# Designing a nanobody against an Anaerolineae glyoxalase

The target is glyoxalase from Anaerolineae bacterium: MFISGVHHIQLTAPPGCEPDARAFYIGLLGLDEIPKPRSLQDRGGVWFRTGNCDLHISPRENDTPPGTNWHVALRVKNAEALRRKLQEAGARIDPAPEIPGWKRFFGYDPFGNKLEFLEIA

The starting nanobody, numbered sequentially rather than by an antibody scheme, is: QVQLVESGGGLVQPRGSLRLSCAASGFDFSEAAMSWYRQAPGKEREMVSTIYSSGRYINYSDSVKGRFTISRDNAKNTVYLHMNSLKPEDTAVYYCNALDGYLNPWGQGTQVTVSS

Modelled complex:
Amino acid sequence: MFISGVHHIQLTAPPGCEPDARAFYIGLLGLDEIPKPRSLQDRGGVWFRTGNCDLHISPRENDTPPGTNWHVALRVKNAEALRRKLQEAGARIDPAPEIPGWKRFFGYDPFGNKLEFLEIA
Amino acid sequence: QVQLVESGGGLVQPRGSLRLSCAASGFDFSEAAMSWYRQAPGKEREMVSTIYSSGRYINYSDSVKGRFTISRDNAKNTVYLHMNSLKPEDTAVYYCNALDGYLNPWGQGTQVTVSS
């Protein structure tokens, strides 16, 4: 089999996004930042560890993703606790249609990227 | 030392206005998201407004939208909350908070009282 997995996910944000990305992904979500390779140090953006797959926030001129259904789903250990933390911090939260055995909701980063937060027992 | 110091609270009549300030020191203010929270007696602390480091991304709770305005001055390391059309239900201790990715410090709060 040629494909063995997803290596990382890239989301975009406007140039100069790095502090706002850190405030959300480190400050609210509790992710660890990882260093970019030396060959990419001159480029903007910030990389985060999400466990088995990394998340990159890369700058571009587009201010927002379009209002579409595409999104990244992140596995979380306690979806309800995270939902409350994000809601109490003023992040936009949308309910997700129920799937039996799944605890999930949608949230948005400051750039408008849609995120699904998902706990499966 | 990381420090957030709120000021500008006080007693105000209904439909009045008030400006809160939060002065920050000991961390990189220009890279932090700044928030105002409030806590009324017997209630949970709630978000009032958040402004991200660039000033481009701002959130308001529904209860204050259209009446309150958050702003920041990165040169002065200060975040402001301009409160207009105040109501008795706005009475609370108002807290400043930073999302800096490390300590996420809180201020000690400033009391706002809207007379009934």
């Amino acid at each position: 089999m040629f494909i063995s997995g997803v290596h990382h996910i890239q989301l975009t944000a406007p140039p100069g996004c790095e502090p706002d990305a850190r405030a959300f992904y480190i400050g609210l979500l509790g992710l660890d930042e990882i260093p970019k390779p030396r060959s990419l140090q001159d480029r903007g953006g910030v990389w985060f560890r999400t466990g088995n797959c990394d998340l990159h926030i890369s700058p571009r001129e587009n201010d927002t993703p379009p209002g579409t259904n595409w999104h990244v789903a992140l596995r979380v250990k306690n979806a309800e606790a995270l939902r409350r933390k994000l809601q109490e911090a003023g992040a936009r939260i949308d309910p997700a249609p129920e799937i039996p055995g799944w605890k999930r909701f949608f949230g948005y980063d400051p750039f408008g990227n849609k995120l699904e937060f998902l706990e499966i027992a | 030392q990381v420090q957030l110091v709120e000021s500008g609270g006080g007693l105000v009549q209904p439909r009045g206005s008030l400006r809160l300030s939060c002065a920050a020191s000991g961390f990189d203010f220009s890279e932090a998201a700044m928030s105002w929270y409030r806590q009324a007696p017997g209630k949970e602390r709630e978000m009032v407004s958040t402004i991200y480091s660039s000033g481009r991304y701002i959130n308001y709770s529904d209860s204050v939208k259209g009446r309150f305005t958050i702003s920041r001055d990165n040169a002065k390391n200060t975040v402001y909350l301009h409160m207009n059309s105040l109501k008795p239900e706005d009475t609370a201790v108002y807290y400043c908070n930073a999302l800096d990715g490390y300590l996420n410090p809180w201020g000690q709060g400033t009391q706002v009282t809207v007379s009934s």

All structures and binding outcomes described here come from a predictive model, not from measurement.

## CDR3 and CDR2 at the target surface

Step 1. What does p.Gly101Arg do in the binder's CDR3, where glycine only grazes target Ile26 and Gly27?

Prediction: The variant ranks higher than the start and becomes the current lead. Arg101 lies against target Arg22 and Ile26 and forms a salt bridge with Glu33. These contacts probably outweigh the repulsion from Arg22.

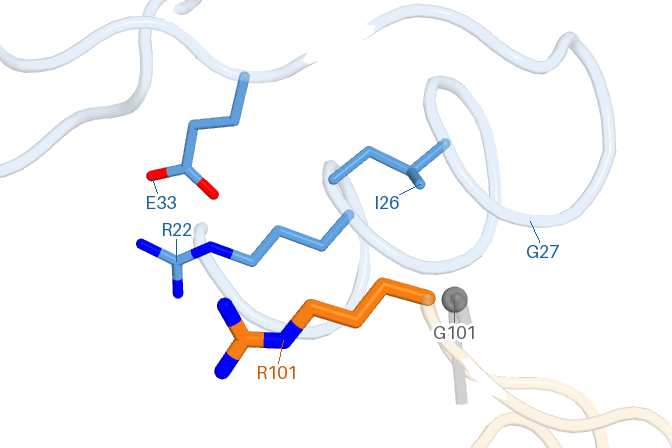
The p.Gly101Arg site with the old residue in gray, the new in orange, and target Arg22, Ile26, Gly27 and Glu33 in blue. Throughout, dashed lines are the polar contacts of just the one model drawn; some don't hold up in repeat predictions, and the text doesn't count them.

Step 2. CDR2 Tyr57 rests on target Pro14, Pro110 and Phe111. What follows from p.Tyr57Phe?

Prediction: The ranking is about level, so the current lead stays. Phenylalanine keeps the same partners, suggesting that this nonpolar patch needs no hydroxyl. Binder Ser54 loses a hydrogen bond to target Asp20.

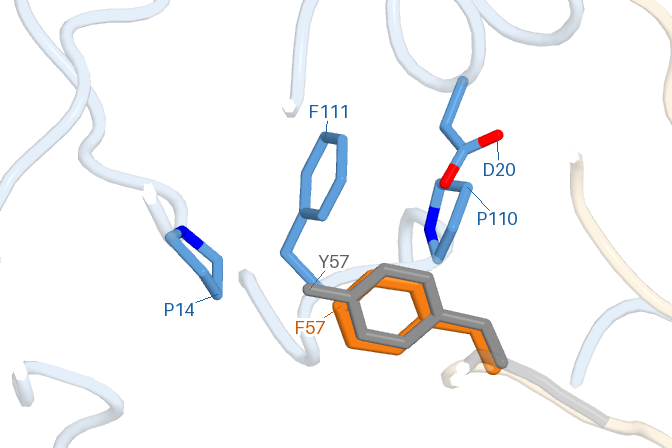
Position 57 in p.Tyr57Phe, beside target Pro14, Asp20, Pro110 and Phe111.

Step 3. Binder Arg101 touches target Arg22 and Ile26 and pairs with Glu33. How does p.Arg101Phe fare?

Prediction: It is far inferior by the score and is dropped. The model finds no reliable binding arrangement. A rigid, uncharged ring cannot pair with Glu33 and may suit this partly charged surface poorly.

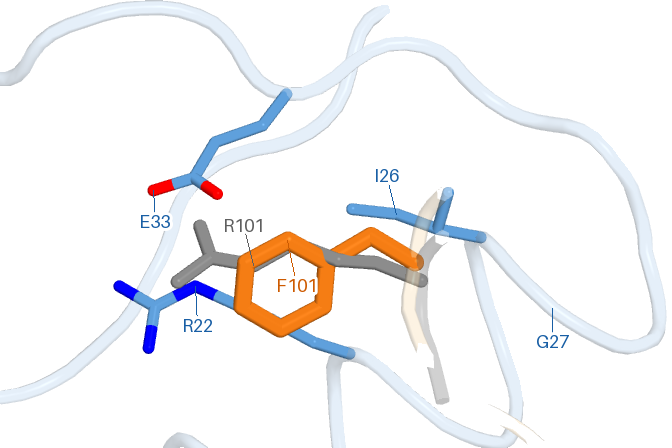
The p.Arg101Phe mutation near target Arg22, Ile26, Gly27 and Glu33.

## CDR2 around target Asp20

Step 4. Binder Tyr52 sits against target Asp20 and Pro110. What is the effect of p.Tyr52Phe?

Prediction: The variant is expected to be a much weaker binder and is set aside. Phe52 touches the same residues, so the contacts do not explain the drop. The hydroxyl appears to matter, although no hydrogen bond to the target is seen.

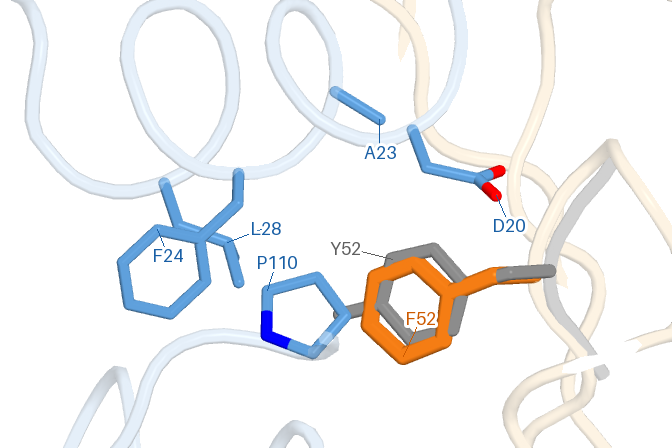
The p.Tyr52Phe mutation among target Asp20, Ala23, Phe24, Leu28 and Pro110.

Step 5. What if p.Tyr52Phe comes with p.Arg56Asp? In the current lead, Tyr52 meets target Asp20 and Pro110, while Arg56 touches target Pro14 and forms a salt bridge with Asp63.

Prediction: The pair ranks far lower and is discarded, with no dependable placement on the target. Aspartate could repel Asp63, but p.Tyr52Phe is damaging alone, so the effect of the charge reversal is unknown.

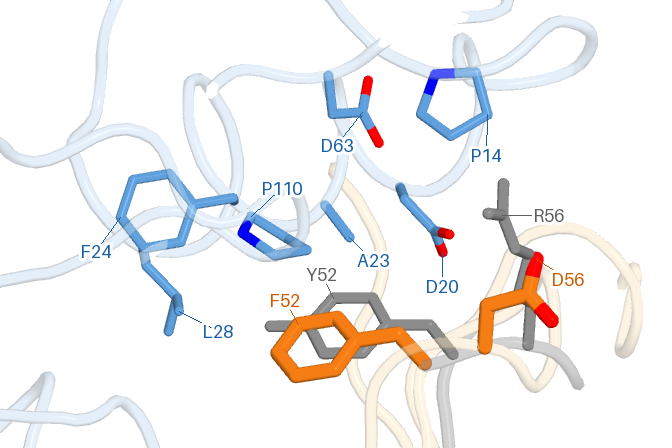
The p.Tyr52Phe and p.Arg56Asp sites, with target residues including Pro14, Asp20, Asp63 and Pro110.

Step 6. How does p.Tyr52Ser, with a hydroxyl but no ring, compare with the tyrosine lying on target Asp20 and Pro110?

Prediction: It is predicted to bind much more weakly and is not kept. The complex has no convincing geometry. Serine is probably too short to supply the ring's packing or put a hydroxyl in the same place.

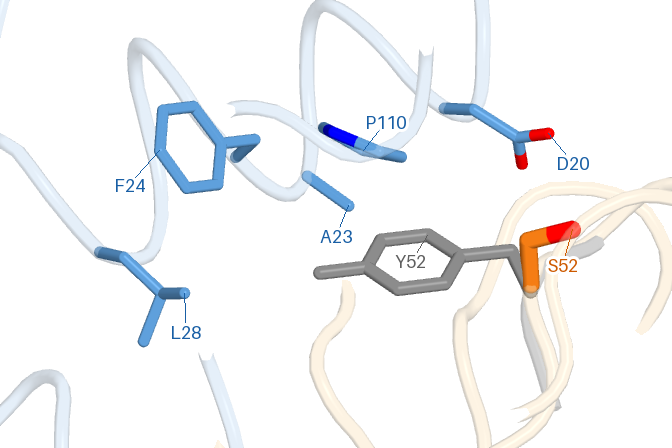
The p.Tyr52Ser variant laid onto the earlier design's pose, near target Asp20, Phe24 and Pro110.

Step 7. Binder Ser53 hydrogen-bonds to target Asp20 through both backbone and side chain. What happens with p.Ser53Asp?

Prediction: This variant ranks far lower, leaving the current lead in place. It cannot be docked with confidence, plausibly because a hydrogen-bond donor gives way to a negative charge facing Asp20.

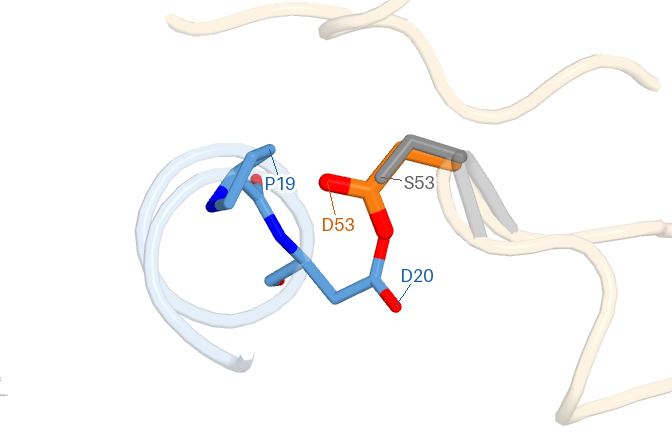
The p.Ser53Asp variant superimposed on the earlier pose, beside target Pro19 and Asp20.

## CDR3 and CDR2 position 57

Step 8. CDR3 Asp100 only brushes target Ala23 and Gly27. What does p.Asp100Tyr bring?

Prediction: The variant is superior by the score and becomes the current lead. Tyr100 makes no persistent target contact. Binder Tyr52 gains contact with target Ala23, while binder Arg101 loses target Ile26. The contacts offer no clear explanation, though a change in loop shape or charge may help.

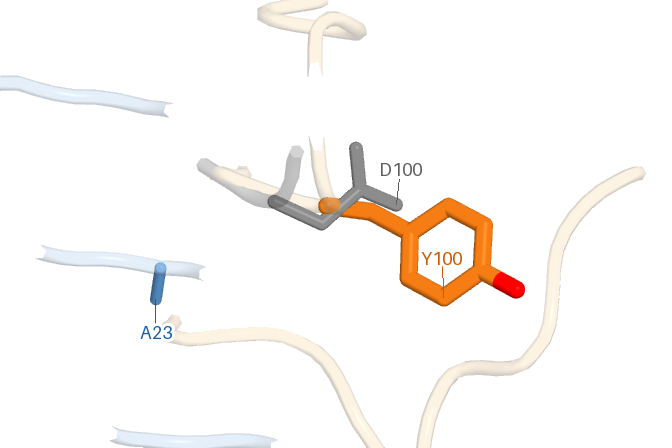
The p.Asp100Tyr mutation with target Ala23.

Step 9. With Tyr100 in place, binder Tyr57 touches target Pro110 and Phe111. How does p.Tyr57Phe perform here?

Prediction: It ranks about the same and is not adopted. Phe57 adds contact with target Pro14, but binder Ser54 loses a hydrogen bond to target Asp20, and binder Arg56 loses its salt bridge with target Asp63. These shifts may offset one another.

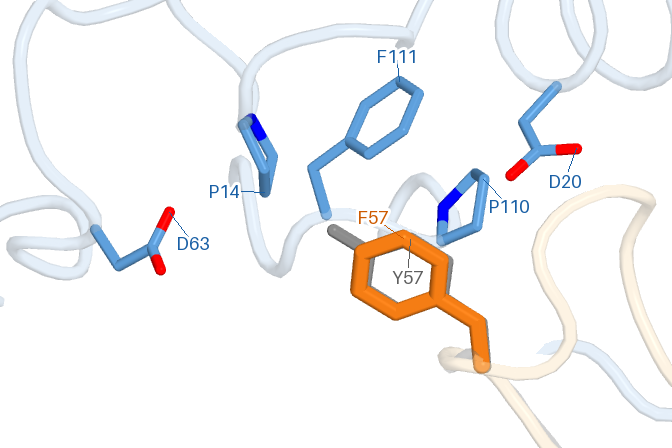
The p.Tyr57Phe mutation with target Pro14, Asp20, Asp63, Pro110 and Phe111.

Step 10. Binder Leu99 contacts target Gly27 and Leu28, and binder Arg101 contacts target Arg22 and Glu33. What comes of combining p.Leu99Trp with p.Arg101Gly?

Prediction: The combination is expected to be a weaker binder, and neither mutation is kept. Trp99 reaches target Leu28, Lys85 and Ala89, but Gly101 only skims target Ile26 and Gly27, and the Glu33 salt bridge disappears. Step 1 makes losing arginine the likelier cause, though the two effects are not separated here.

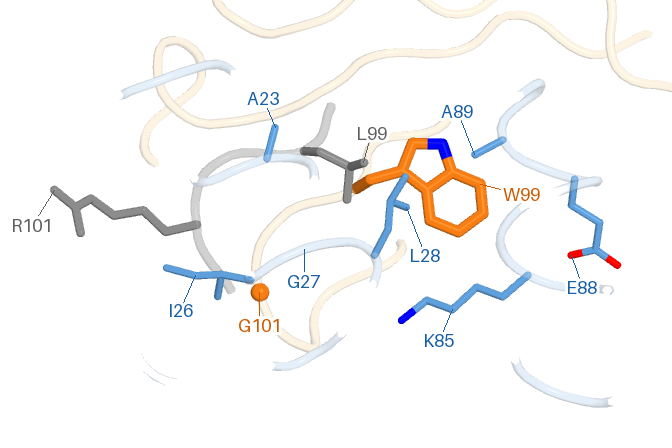
The p.Leu99Trp and p.Arg101Gly sites, with target residues including Ile26, Gly27, Leu28, Lys85 and Ala89.

Step 11. What about p.Tyr57Phe with p.Leu99Trp? The current lead has Tyr57 on target Pro110 and Phe111, and Leu99 on target Gly27 and Leu28.

Prediction: This design is predicted to bind more tightly, and both mutations enter the current lead. Phe57 spreads over target Pro14, Cys17, Asp20, Pro110 and Phe111, while Trp99 spans target Leu28, Lys85 and Ala89. Binder Glu31 gains a salt bridge with target Arg22, and binder Thr50 a hydrogen bond to the target's Ala89 backbone.

Because p.Tyr57Phe alone is neutral, the gain may come from tryptophan's broader surface or from the two together. Trp99 is never tested on its own.

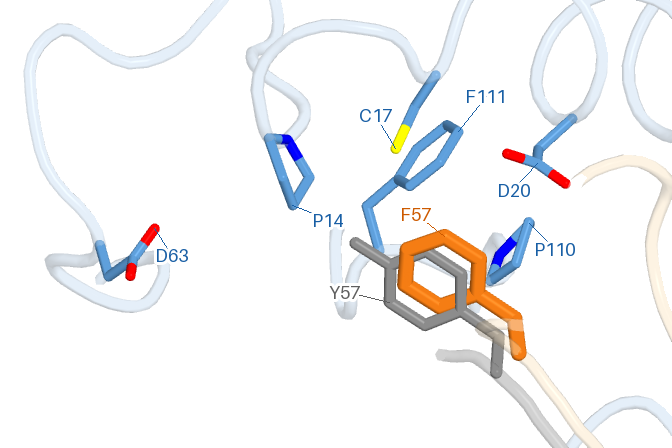
The p.Tyr57Phe site with target Pro14, Cys17, Asp20, Asp63, Pro110 and Phe111.

## CDR2 and neighbouring CDR1

Step 12. Binder Tyr52 now lies against target Asp20, Phe24 and Pro110. What does p.Tyr52Leu do?

Prediction: The variant is far inferior by the score and is dropped. No trustworthy complex emerges. Leucine has neither ring nor hydroxyl, and together with the phenylalanine and serine variants it suggests that this site needs both.

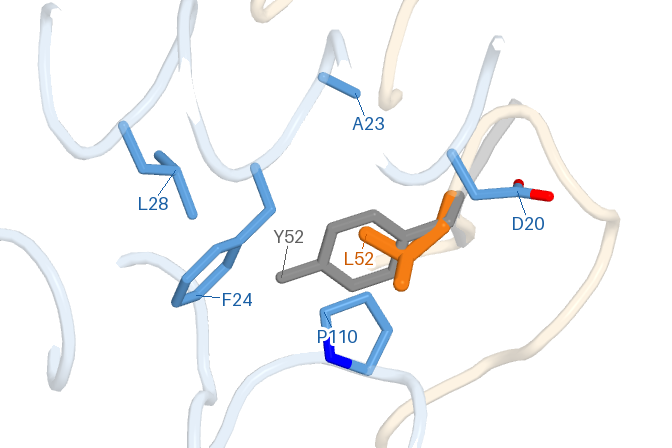
The p.Tyr52Leu variant placed on the earlier pose, near target Asp20, Phe24 and Pro110.

Step 13. CDR2 Gly55 makes only glancing contact with target Asp20. How does p.Gly55Ser compare?

Prediction: It ranks far lower and is not retained. Ser55 has no lasting target contact. Binder Ser53 gains a hydrogen bond to target Asp20 but loses one to the Pro19 backbone, and the binder's Glu31 and Tyr52 lose links to target Arg22 and Phe24, respectively. Glycine may permit a backbone turn that serine strains.

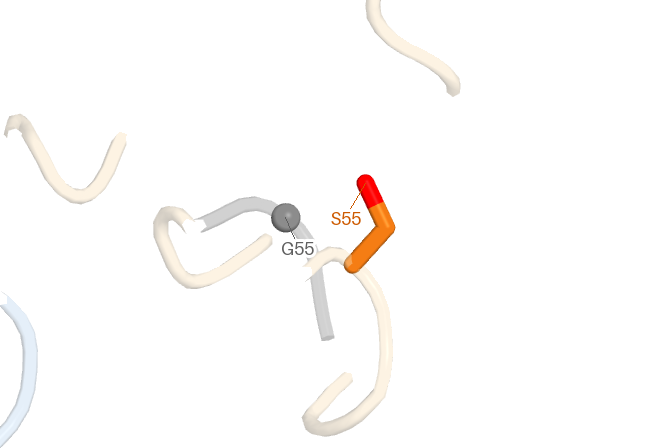
The p.Gly55Ser site, with no target residue close enough to be drawn.

Step 14. CDR1 Ser30 hardly reaches target Pro19. What follows from p.Ser30Gly?

Prediction: The score is essentially unchanged, and the current lead stands. Gly30 is just as marginal to Pro19, so this side chain probably contributes little.

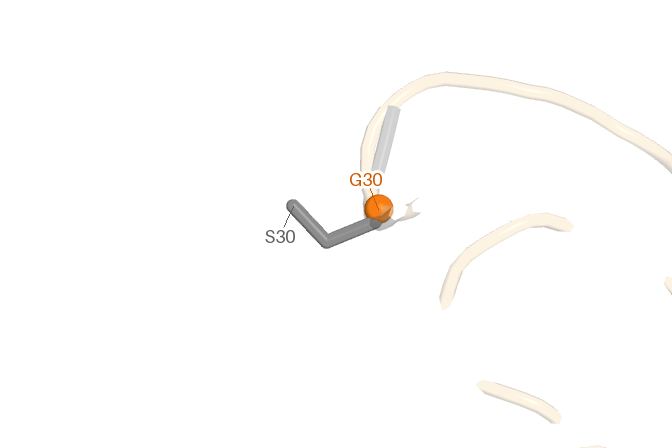
Position 30 in p.Ser30Gly, with no target residue near enough to show.

Step 15. Binder Tyr52 touches target Asp20, Phe24 and Pro110, and binder Phe57 covers target Pro14, Cys17, Asp20, Pro110 and Phe111. What is the result of p.Tyr52Phe with p.Phe57Asn?

Prediction: Much weaker binding is expected, so both mutations are discarded. Phe52 adds target Leu28. Asn57 hydrogen-bonds to target Asp20 but keeps only Pro110 as a packing partner, and binder Glu31 loses target Pro19 and Arg22. Reduced nonpolar coverage may hurt, but step 4 shows that p.Tyr52Phe could account for the drop by itself.

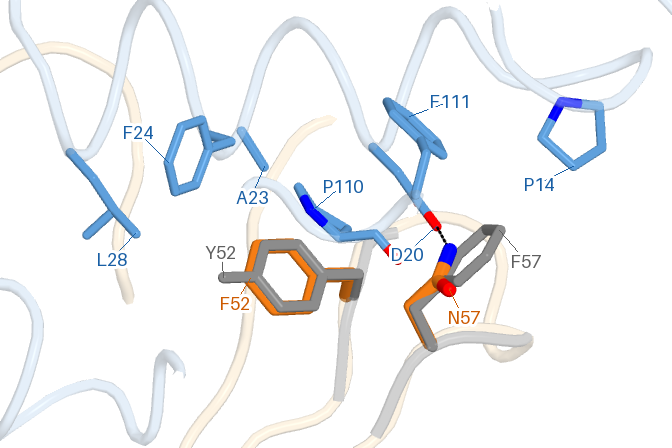
The p.Tyr52Phe and p.Phe57Asn sites, with target residues including Pro14, Asp20, Phe24, Leu28, Pro110 and Phe111.

Step 16. CDR2 Asn59 rests on target Gly90 and hydrogen-bonds to its backbone. What does p.Asn59Lys do?

Prediction: The variant ranks far lower and is left behind. Its position on the target is uncertain. The longer, charged lysine probably cannot reproduce asparagine's close fit to the backbone.

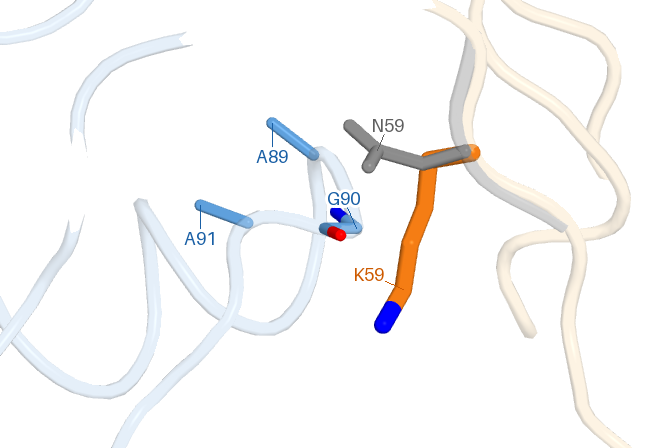
The p.Asn59Lys variant overlaid on the earlier pose, beside target Ala89, Gly90 and Ala91.

## The whole interface

The best design comes from step 11 and carries p.Tyr57Phe, p.Leu99Trp, p.Asp100Tyr and p.Gly101Arg. It ranks far higher than the start, and its interface is modelled with confidence.

Its sequence is: QVQLVESGGGLVQPRGSLRLSCAASGFDFSEAAMSWYRQAPGKEREMVSTIYSSGRFINYSDSVKGRFTISRDNAKNTVYLHMNSLKPEDTAVYYCNAWYRYLNPWGQGTQVTVSS

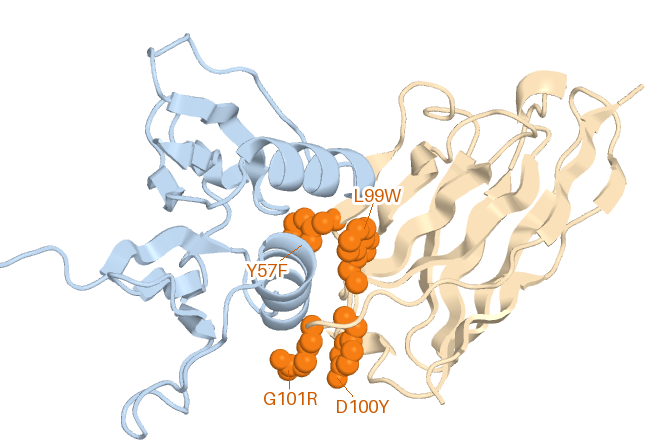
The final complex, with the target in pale blue, the binder in pale orange and side chains that differ from the start as orange spheres.

## What the target wants from a binder

Around target Asp20, the predictions favor a CDR2 with tyrosine at 52, small hydrogen-bond donors such as serine at 53 and 54, and glycine at 55. An aromatic ring at binder position 57 suits the target's Pro14, Pro110 and Phe111 patch. Along the target backbone from Glu88 to Gly90, the binder's Tyr37, Thr50 and Asn59 supply hydrogen bonds, though only Asn59 is tested. Binder Glu31, also untested, pairs with target Arg22.

In CDR3, the predictions favor tryptophan at 99, alongside Phe57, to cover target Leu28, Lys85 and Ala89. They prefer tyrosine to aspartate at 100 and arginine to glycine or phenylalanine at 101. In the final model, Arg101 rests on target Ile26 without the earlier Glu33 salt bridge, so that pairing may not be its whole value.

The predictions argue against replacing binder Tyr52, placing a negative charge at 53 beside target Asp20, adding a side chain at 55, or putting lysine at 59.